# Minibinder design on a helical face of an Apibacter glycosyltransferase

The target was a GT2-family glycosyltransferase from Apibacter, possibly a single domain of the protein.

Target sequence: MKNNIFAIIVIYNGMQKHWIQKCFESLLKSSLKINIIAIDNVSTDGSVEFIKKNYPIVDLIENQSNEGFGKANNIGIKRAYEKGADYFFLLNQDAWVQERTVEVLIKNSINHPDYGILSPLHMNGEGSLIDQGFYNCINPFKSRKLYSVLSTHKTTEEVIFNFDFVPAACWLLPKKTIERVGGFNPTFYHYAEDDNYTHRMRFHSMKVGVVPSVHVYHDREERSPHVYFDALLTKYKRKVLLDISNPLLKGNRILVEYRLLLSDLFKAFLFLDLKSGKLVLNKFMILIKLKEKEILKNKKISEKEGMNFL

Starting 69-residue minibinder: MKKTKKEKLIERLKELYKEGFELYDFLINNDDADTDDYIKFFLLMIEYFSTYEEYMKEIEKEDDDDDDD

The two are predicted to dock like this:
């Protein structure tokens, strides 16, 4: 059985905390041979030079501008496909895997052909806690069975659980996923491109699986959120883009967003509530600035099977 | 007789209030309303809240002027 495996890693200022070194070394120590494609999004911290000097076997693509996470991965996915990849392993530059992680994920992909994305259990960089972003996806209310096998130490390599979403920090994609769904939707420059991808994958009747017997370690920097309207409005825009791009949702989703704002705005108008009114009007400004034709075009592309956006 | 700034602002607020109710009523009773119809209402509300804010500033100026007595 031929397993041509390509890891695809987006690089952006990855010299901190030895991220690139830990990430690449874990792939080079894998139980299966993994070909590495790195896509640099115009790093300024010496990442490119470090990779060229220390990892000459890595296929390094240097972008001319920062393309964001989704487009950068699409470049790597396309190159891997042209080189005959059977499996596409998307891995963040700040993440690293166990020796057998990719092997066990591939075995599960073969045994469960209805899964289009397979993920290990995500741990923090130290391996002491489940990664917070991943924990939010697999909390006890979503998967009692997963929690039970973790709590009873009964995670065998054959165990896989279905979820609606897992973060793209570590995704194994079999070739059929690329051929049926394609790449990331360019509507999403930063954030939510992985949510959209799983919406599209489910629209095309494929599942997301978690294999808890193997791990990825993800070393996130702690960040304080900006504490004012920009954070709230950023979340609103992200939600709107996801909803209007989601092929699982029917109807005129843009019109629905205006309808959702109408009652809040009228209430602010009736009660002369300037604060609430200004918030709703800022959300309105986000809606009228959307590139509606482009967003809807990409949604329509997403509804057909194919190597979309690649 | 020329109208004061305060008087012009309240007259505009009355117009905007009436138009706001009419557009809202149209939107909630018309299944055929499109995004342009909604945009008209939201633009009207931008002017309404801006005009209201300016009117409140005029009221504060009158109160401050009277306090000197």
């Amino acid at each position: 059985m031929k397993n041509n495996i390509f890891a695809i890693i987006v690089i952006y200022n990855g010299m901190q905390k030895h991220w690139i070194q830990k990430c690449f070394e874990s792939l080079l120590k894998s139980s299966l041979k993994i070909n590495i494609i790195a896509i640099d999004n115009v790093s300024t911290d010496g990442s490119v030079e470090f990779i060229k000097k220390n990892y000459p076997i890595v296929d390094l693509i240097e972008n001319q501008s920062n393309e964001g996470f989704g487009k950068a991965n699409n470049i790597g996915i396309k190159r891997a496909y042209e080189k005959g990849a059977d499996y596409f392993f998307l891995l963040n530059q700040d993440a690293w895997v166990q020796e057998r992680t990719v092997e066990v994920l591939i075995k599960n992909s073969i045994n469960h052909p209805d899964y289009g994305i397979l993920s290990p259990l995500h741990m923090n960089g130290e391996g002491s806690l489940i990664d917070q972003g991943f924990y939010n996806c697999i909390n006890p209310f979503k998967s009692r069975k997963l929690y039970s096998v973790l709590s009873t130490h009964k995670t065998t390599e054959e165990v896989i659980f279905n979820f609606d979403f897992v973060p793209a920090a570590c995704w194994l994609l079999p070739k059929k996923t690329i051929e049926r769904v394609g790449g990331f939707n360019p509507t999403f420059y930063h954030y939510a491109e992985d949510d959209n991808y799983t919406h599209r994958m489910r629209f095309h009747s494929m599942k997301v699986g978690v294999v808890p017997s193997v791990h990825v370690y993800h070393d996130r920097e702690e960040r304080s959120p900006h504490v004012y309207f920009d954070a709230l409005l950023t979340k609103y825009k992200r939600k709107v883009l996801l909803d209007i791009s989601n092929p699982l949702l029917k109807g005129n989703r843009i019109l629905v967003e205006y309808r959702l704002l109408l009652s809040d705005l009228f209430k602010a108008f009736l009660f002369l509530d300037l604060k609430s009114g200004k918030l709703v009007l800022n959300k309105f400004m986000i809606l009228i600035k959307l590139k509606e034709k482009e967003i809807l075009k990409n949604k329509k592309i997403s509804e057909k099977e194919g190597m979309n956006f690649l | 007789m020329k109208k004061t700034k305060k008087e012009k602002l309240i007259e505009r607020l009355k117009e905007l209030y009436k138009e706001g109710f009419e557009l809202y009523d149209f939107l909630i009773n018309n299944d055929d309303a499109d995004t342009d119809d909604y945009i008209k209402f939201f633009l009207l509300m931008i002017e309404y809240f801006s005009t209201y804010e300016e009117y409140m500033k005029e009221i504060e100026k009158e109160d401050d002027d009277d306090d000197d007595d």

The site was a largely helical, hydrophobic surface running from Leu255 to Glu292, with charges at Arg259, Asp273, Lys278 and Glu292. The binder met it with helices 1 and 2. Residues numbered above 250 belong to the target, and those up to 69 to the binder.

Nothing was measured: all structures and effects on binding were computed. Each variant was built on, and compared with, the best design so far, called the baseline.

## Around the target's Tyr258 and Arg259

Against the starting design, p.Tyr24Phe with p.Tyr38Asp likely lost on binding. Phe24 kept the tyrosine's contacts with Leu262 and Phe266. Tyr38 had packed against Leu255, Tyr258, Arg259 and Leu262 while hydrogen-bonding to Arg259, whereas Asp38 reached only Arg259. Its new salt bridge probably could not repay the lost hydrophobic cover, though neither replacement was tested alone.

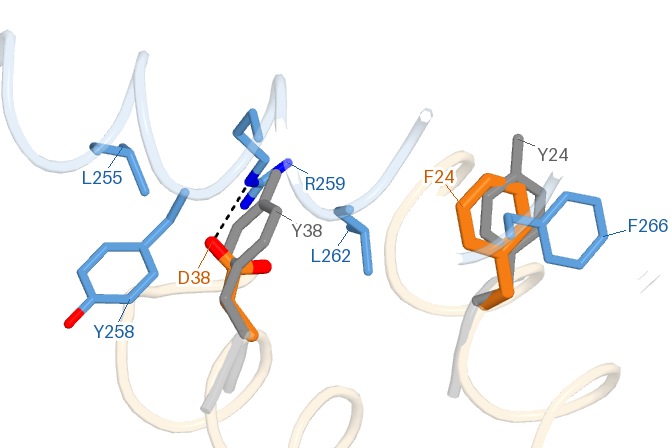
Replacements p.Tyr38Asp and p.Tyr24Phe near the target's Tyr258, Arg259, Leu262 and Phe266, with old side chains gray, new ones orange and target residues blue. The close-ups each come from a single predicted structure, whose polar contacts are dashed; only those that persist from model to model count as bonds in the text.

Once p.Thr35Lys and p.Ile46Arg were introduced, the binder was predicted to bind more tightly. Lys35 gave up the threonine's contact with Leu255, kept Tyr258 and formed a salt bridge with Glu292. Arg46 retained Leu281 but lost Phe284. Lysine's long chain and terminal charge plausibly suited a hydrophobic edge bordered by an acid. The pair became the baseline.

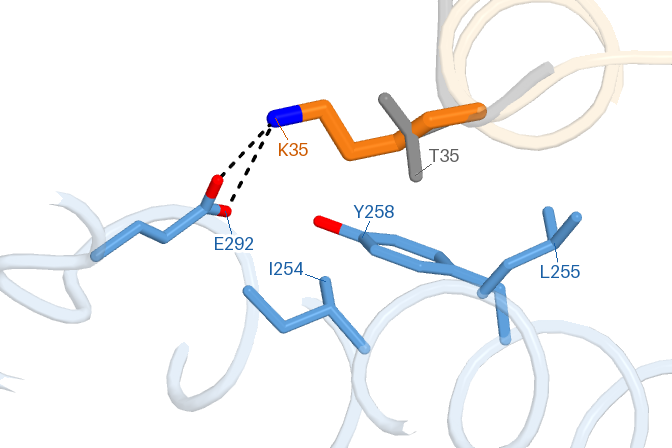
Replacement p.Thr35Lys with the target's Leu255, Tyr258 and Glu292.

## Around the target's Leu265 and Phe269

Predicted affinity after p.Phe41His and p.Phe49Tyr was greatly reduced. The smaller, more polar His41 kept Leu262 but lost Leu265. Tyr49 exchanged packing on Ala268 and Phe269 for a hydrogen bond to the Phe269 backbone and contact with Leu281. The binder's Tyr48 and Tyr52 also lost Leu272. Either replacement could have loosened this patch.

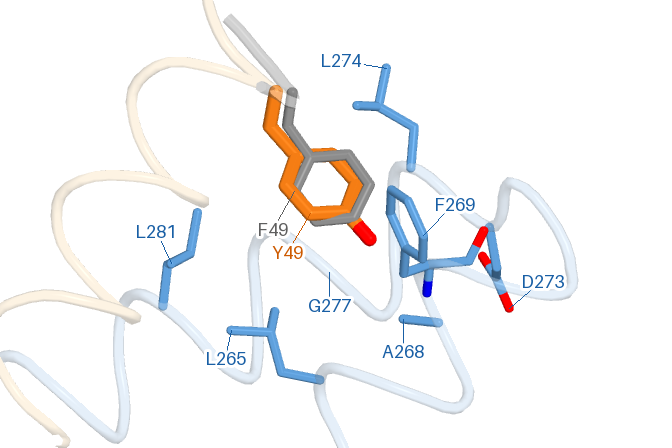
Replacement p.Phe49Tyr among the target's Ala268, Phe269, Leu274 and Leu281.

With p.Tyr38Asp and p.Tyr52Met, modelled affinity fell sharply. The complex could not be modelled reliably, so the new contacts were unknown. The replacements removed rings from opposite ends of the interface, Tyr38 beside Tyr258 and Tyr52 against Leu272 and Leu274, and losing both may have left the helix poorly anchored.

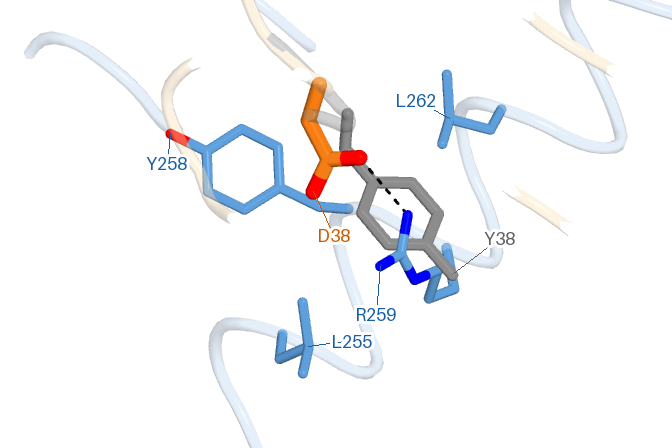
Replacement p.Tyr38Asp with the target's Leu255, Tyr258, Arg259 and Leu262.

Against the baseline, p.Met45Phe with p.Glu53Pro likely lost by a wide margin, and no dependable binding arrangement emerged. Flexible Met45 had lain against Leu265 and Phe269, where a rigid ring might not fit. Proline removed the charge that had paired with Lys278 and could also have distorted helix 2.

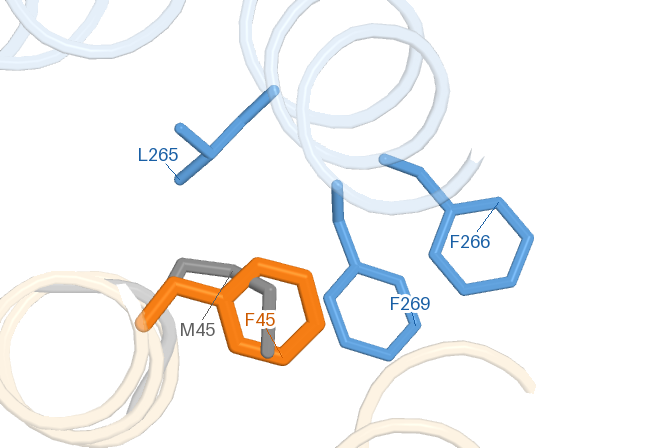
Replacement p.Met45Phe beside the target's Leu265, Phe266 and Phe269.

Introducing p.Tyr17Arg made the binder a tighter one in the prediction. Like the tyrosine, Arg17 packed against Phe269, but it also hydrogen-bonded to that residue's backbone. Arginine can lay its chain along a ring while donating to a carbonyl, which may explain the gain. This single replacement joined the baseline.

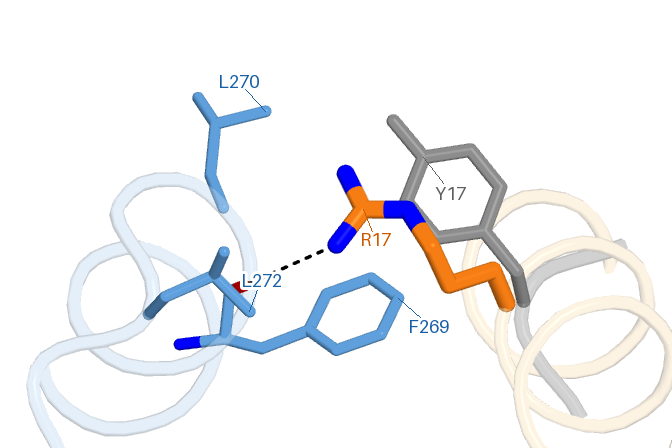
Replacement p.Tyr17Arg near the target's Phe269, Leu270 and Leu272.

Computed affinity after p.Phe49Tyr and p.Tyr52Phe was much lower, and the binder's placement was uncertain. The pair added a hydroxyl to the ring lying among Ala268, Phe269, Leu274 and Gly277, and removed one from the ring against Leu272. Without trustworthy new contacts, the size of the loss went unexplained.

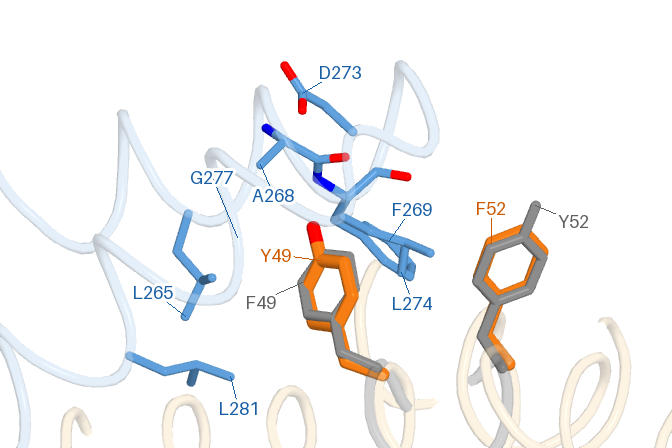
Replacements p.Phe49Tyr and p.Tyr52Phe near the target's Ala268, Phe269, Leu274 and Gly277.

## From the target's Phe284 to Phe266

The next variant carried p.Phe42Tyr and p.Tyr48Trp, and its predicted affinity rose. Phe42 had faced Tyr258, Leu261, Leu262, Leu265 and Phe284, whereas Tyr42 lay against Leu281, Phe284, Met285 and Ile288. Trp48 kept Phe269 and Leu272 with a broader ring, and the binder's Phe49 gained Leu265. Better spreading of aromatic surface across the site was a plausible cause. Both replacements were carried forward.

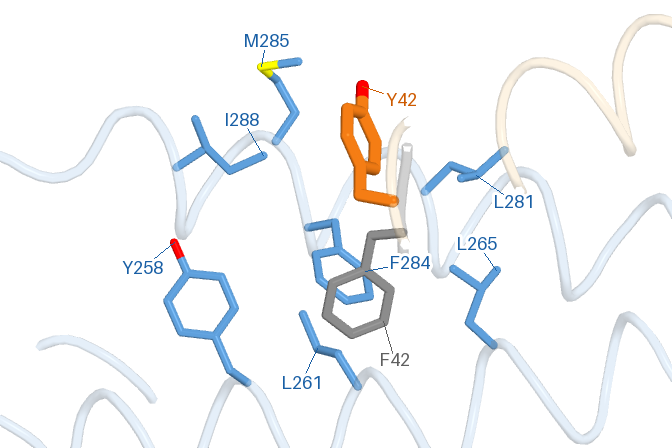
Replacement p.Phe42Tyr amid the target's Tyr258, Leu265, Leu281, Phe284, Met285 and Ile288.

Against this baseline, p.Tyr38Ile with p.Tyr42Phe likely tied. Ile38 lost Leu255 and the hydrogen bond to Arg259 but gained Phe284, while the backbone of the binder's Ala33 bonded to Arg259 instead. Phe42 kept all of Tyr42's partners, suggesting that the hydroxyl was not needed to hold the ring there. The baseline stayed.

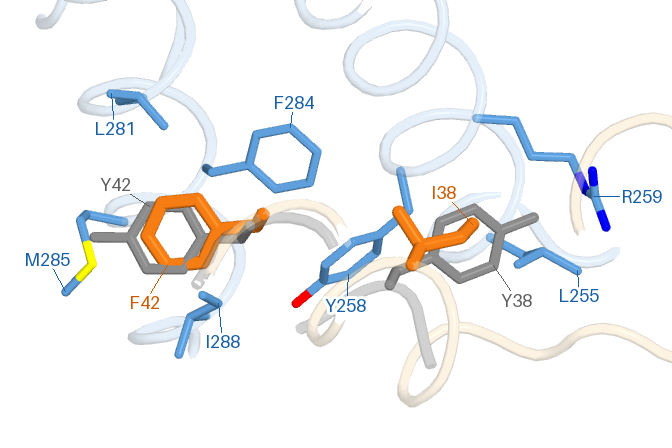
Replacements p.Tyr38Ile and p.Tyr42Phe with the target's Tyr258, Arg259, Phe284 and Ile288.

With p.Met1Gly and p.Phe21Ile in place, the binder was expected to be neither tighter nor weaker. Position 1 had no lasting target contact either way. Ile21 kept Phe266 but no longer reached Phe269 or Leu270, so those contacts of the ring appeared dispensable.

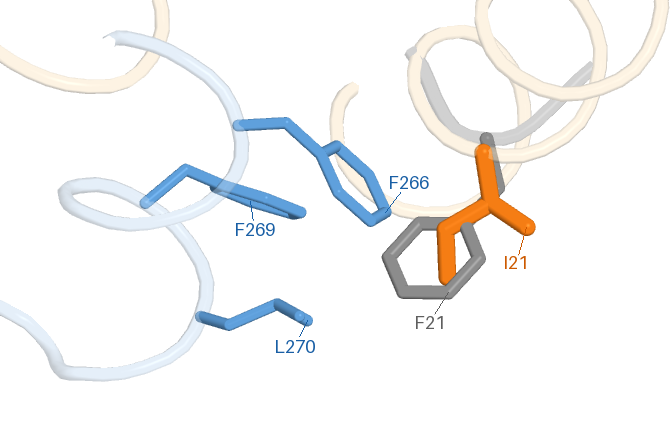
Replacement p.Phe21Ile facing the target's Phe266, Phe269 and Leu270.

Predicted affinity after p.Tyr38Trp was reduced. The indole kept Tyr258 and Leu262 and reached Phe284, but left Leu255 and Arg259. New backbone hydrogen bonds from the binder's Leu27 and Ile28 to Arg259 apparently did not compensate. Lys35 also lost Tyr258, and Phe41 lost Phe266, suggesting that the larger ring disturbed neighbouring packing.

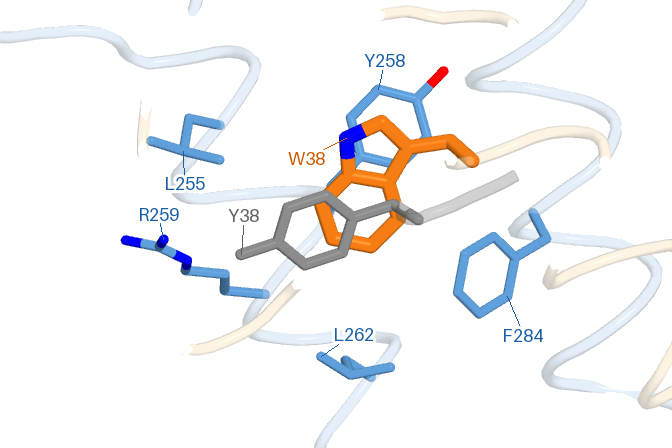
Replacement p.Tyr38Trp with the target's Tyr258, Arg259, Leu262 and Phe284.

## Along the target's Leu281 and Leu262

When the binder was modified by p.Arg46Leu, its computed affinity held steady. Both side chains packed against Leu281, so the charge seemed unnecessary. This hinted that Lys35 had driven the earlier gain shared with Arg46, without proving it.

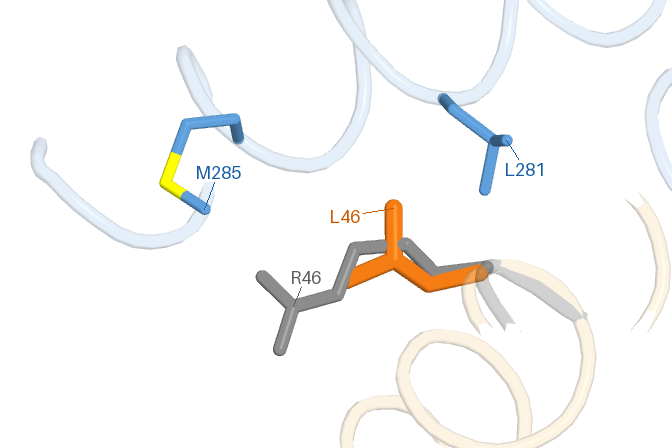
Replacement p.Arg46Leu beside the target's Leu281 and Met285.

Against the baseline, p.Leu27Phe was a likely tie. The ring touched only Leu262, as leucine had, so its extra bulk found no new partner. The binder's Tyr38 lost its hydrogen bond to Arg259 with no evident net cost.

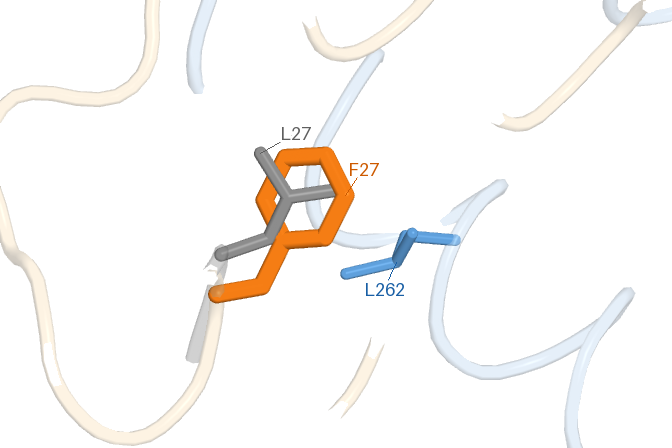
Replacement p.Leu27Phe against the target's Leu262.

Introducing p.Leu27Val and p.Tyr38His left predicted binding about as tight as before. Val27 still reached Leu262. His38 lost Leu255 and the hydrogen bond but packed against Tyr258, Arg259 and Leu262, as Ile38 had. Covering that cluster seemed to matter more than the hydroxyl.

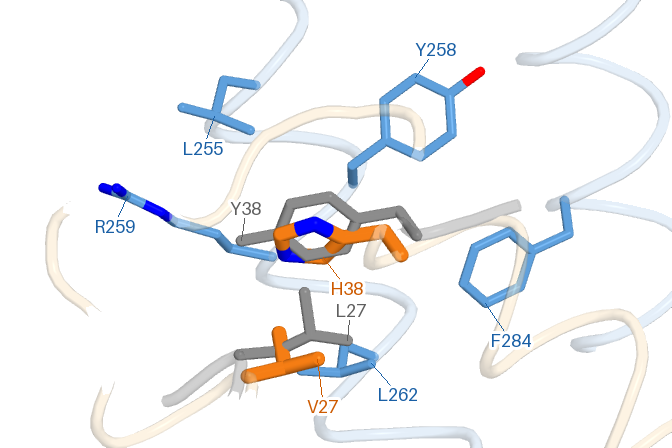
Replacements p.Tyr38His and p.Leu27Val near the target's Tyr258, Arg259 and Leu262.

Modelled affinity after p.Tyr38Lys and p.Arg46Phe was far lower. Phe46 kept Leu281, but Lys38 abandoned Leu255, Arg259 and Leu262, lying instead against Tyr258, Phe284 and Ile288. The binder's Lys35 lost Tyr258 and its Glu292 salt bridge, although Asp31 gained a salt bridge with Arg259. Repulsion between Lys38 and Arg259 may have shifted the binder, but a contribution from Phe46 could not be excluded.

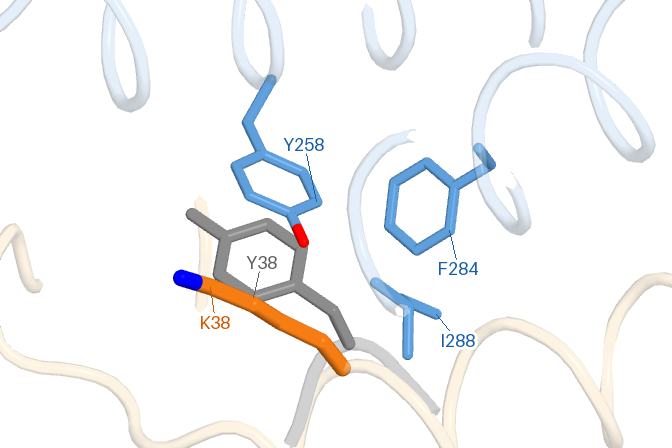
Replacement p.Tyr38Lys with the target's Tyr258, Phe284 and Ile288, the old binder laid onto the new pose.

## The target's loop at Asp273 and the face at Phe266

The binder next received p.Tyr38Ile and p.Phe49Tyr, and its expected affinity held steady. Ile38 packed as it had earlier. Tyr49 traded packing on Leu265, Ala268 and Phe269 for hydrogen bonds to the backbones of Ala268, Phe269 and Asp273. Satisfying the hydroxyl may have offset the lost packing. The earlier losses with Tyr49 therefore seemed to depend on the accompanying replacements or the older baselines.

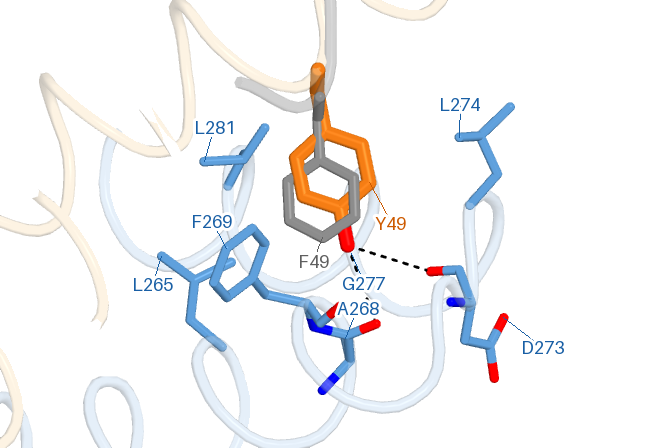
Replacement p.Phe49Tyr with the target's Ala268, Phe269, Asp273 and Leu274.

Against the baseline, p.Tyr24His with p.Asp31Gly likely tied. His24 preserved the packing on Leu262 and Phe266, so a smaller ring appeared sufficient. Loop position 31 only grazed Arg259, before and after.

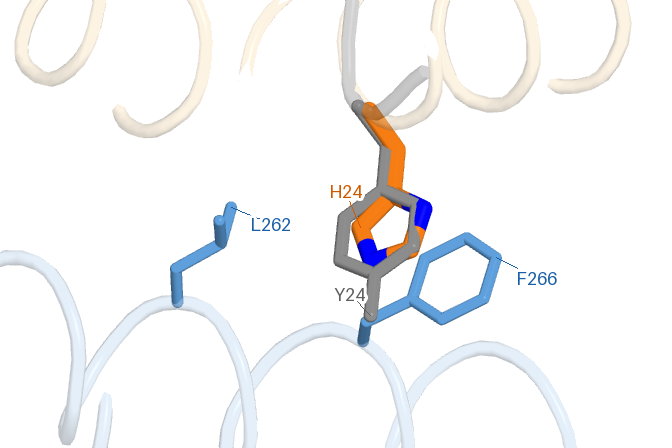
Replacement p.Tyr24His against the target's Leu262 and Phe266.

## The whole interface

The best design carried p.Tyr17Arg, p.Thr35Lys, p.Phe42Tyr, p.Ile46Arg and p.Tyr48Trp. It was predicted to bind far better than the start, with a confidently modelled interface.

Final sequence: MKKTKKEKLIERLKELRKEGFELYDFLINNDDADKDDYIKFYLLMREWFSTYEEYMKEIEKEDDDDDDD

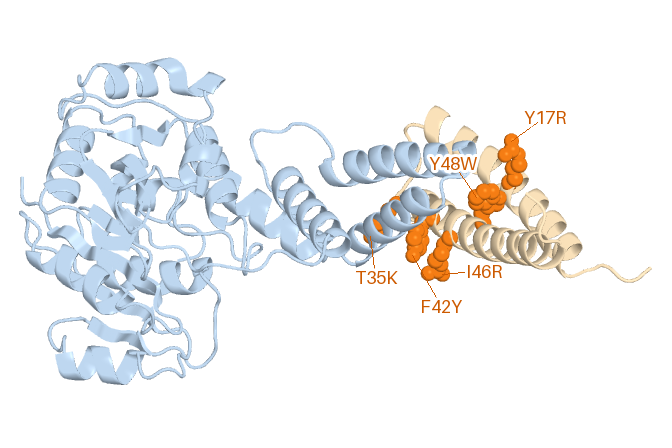
The final complex, with the target pale blue, the binder pale orange and side chains that differ from the start shown as orange spheres.

The predictions favored a hydrophobic stripe along helix 2: Phe41 and Met45 over Leu265, an aromatic residue at 42 against Phe284 and its neighbours, and rings at 48, 49 and 52 around Phe269, Leu272 and Leu274. At position 38 they favored a medium-sized, uncharged side chain covering Tyr258, Arg259 and Leu262, whether tyrosine, isoleucine or histidine.

At the edges, they favored Lys35 near Glu292 and Arg17 against Phe269, alongside the original pairing of Glu53 with Lys278. Only Arg17's benefit was isolated, and its backbone hydrogen bond was absent from the final model. Positions 21, 24, 27 and 46 tolerated other side chains that kept some hydrophobic contact.

The predictions argued against tryptophan at 38. On evidence from paired replacements only, they also discouraged a charge at 38, His41, Met52, Phe52, and Phe45 with Pro53. Tyr49 at best tied, leaving phenylalanine the safer choice.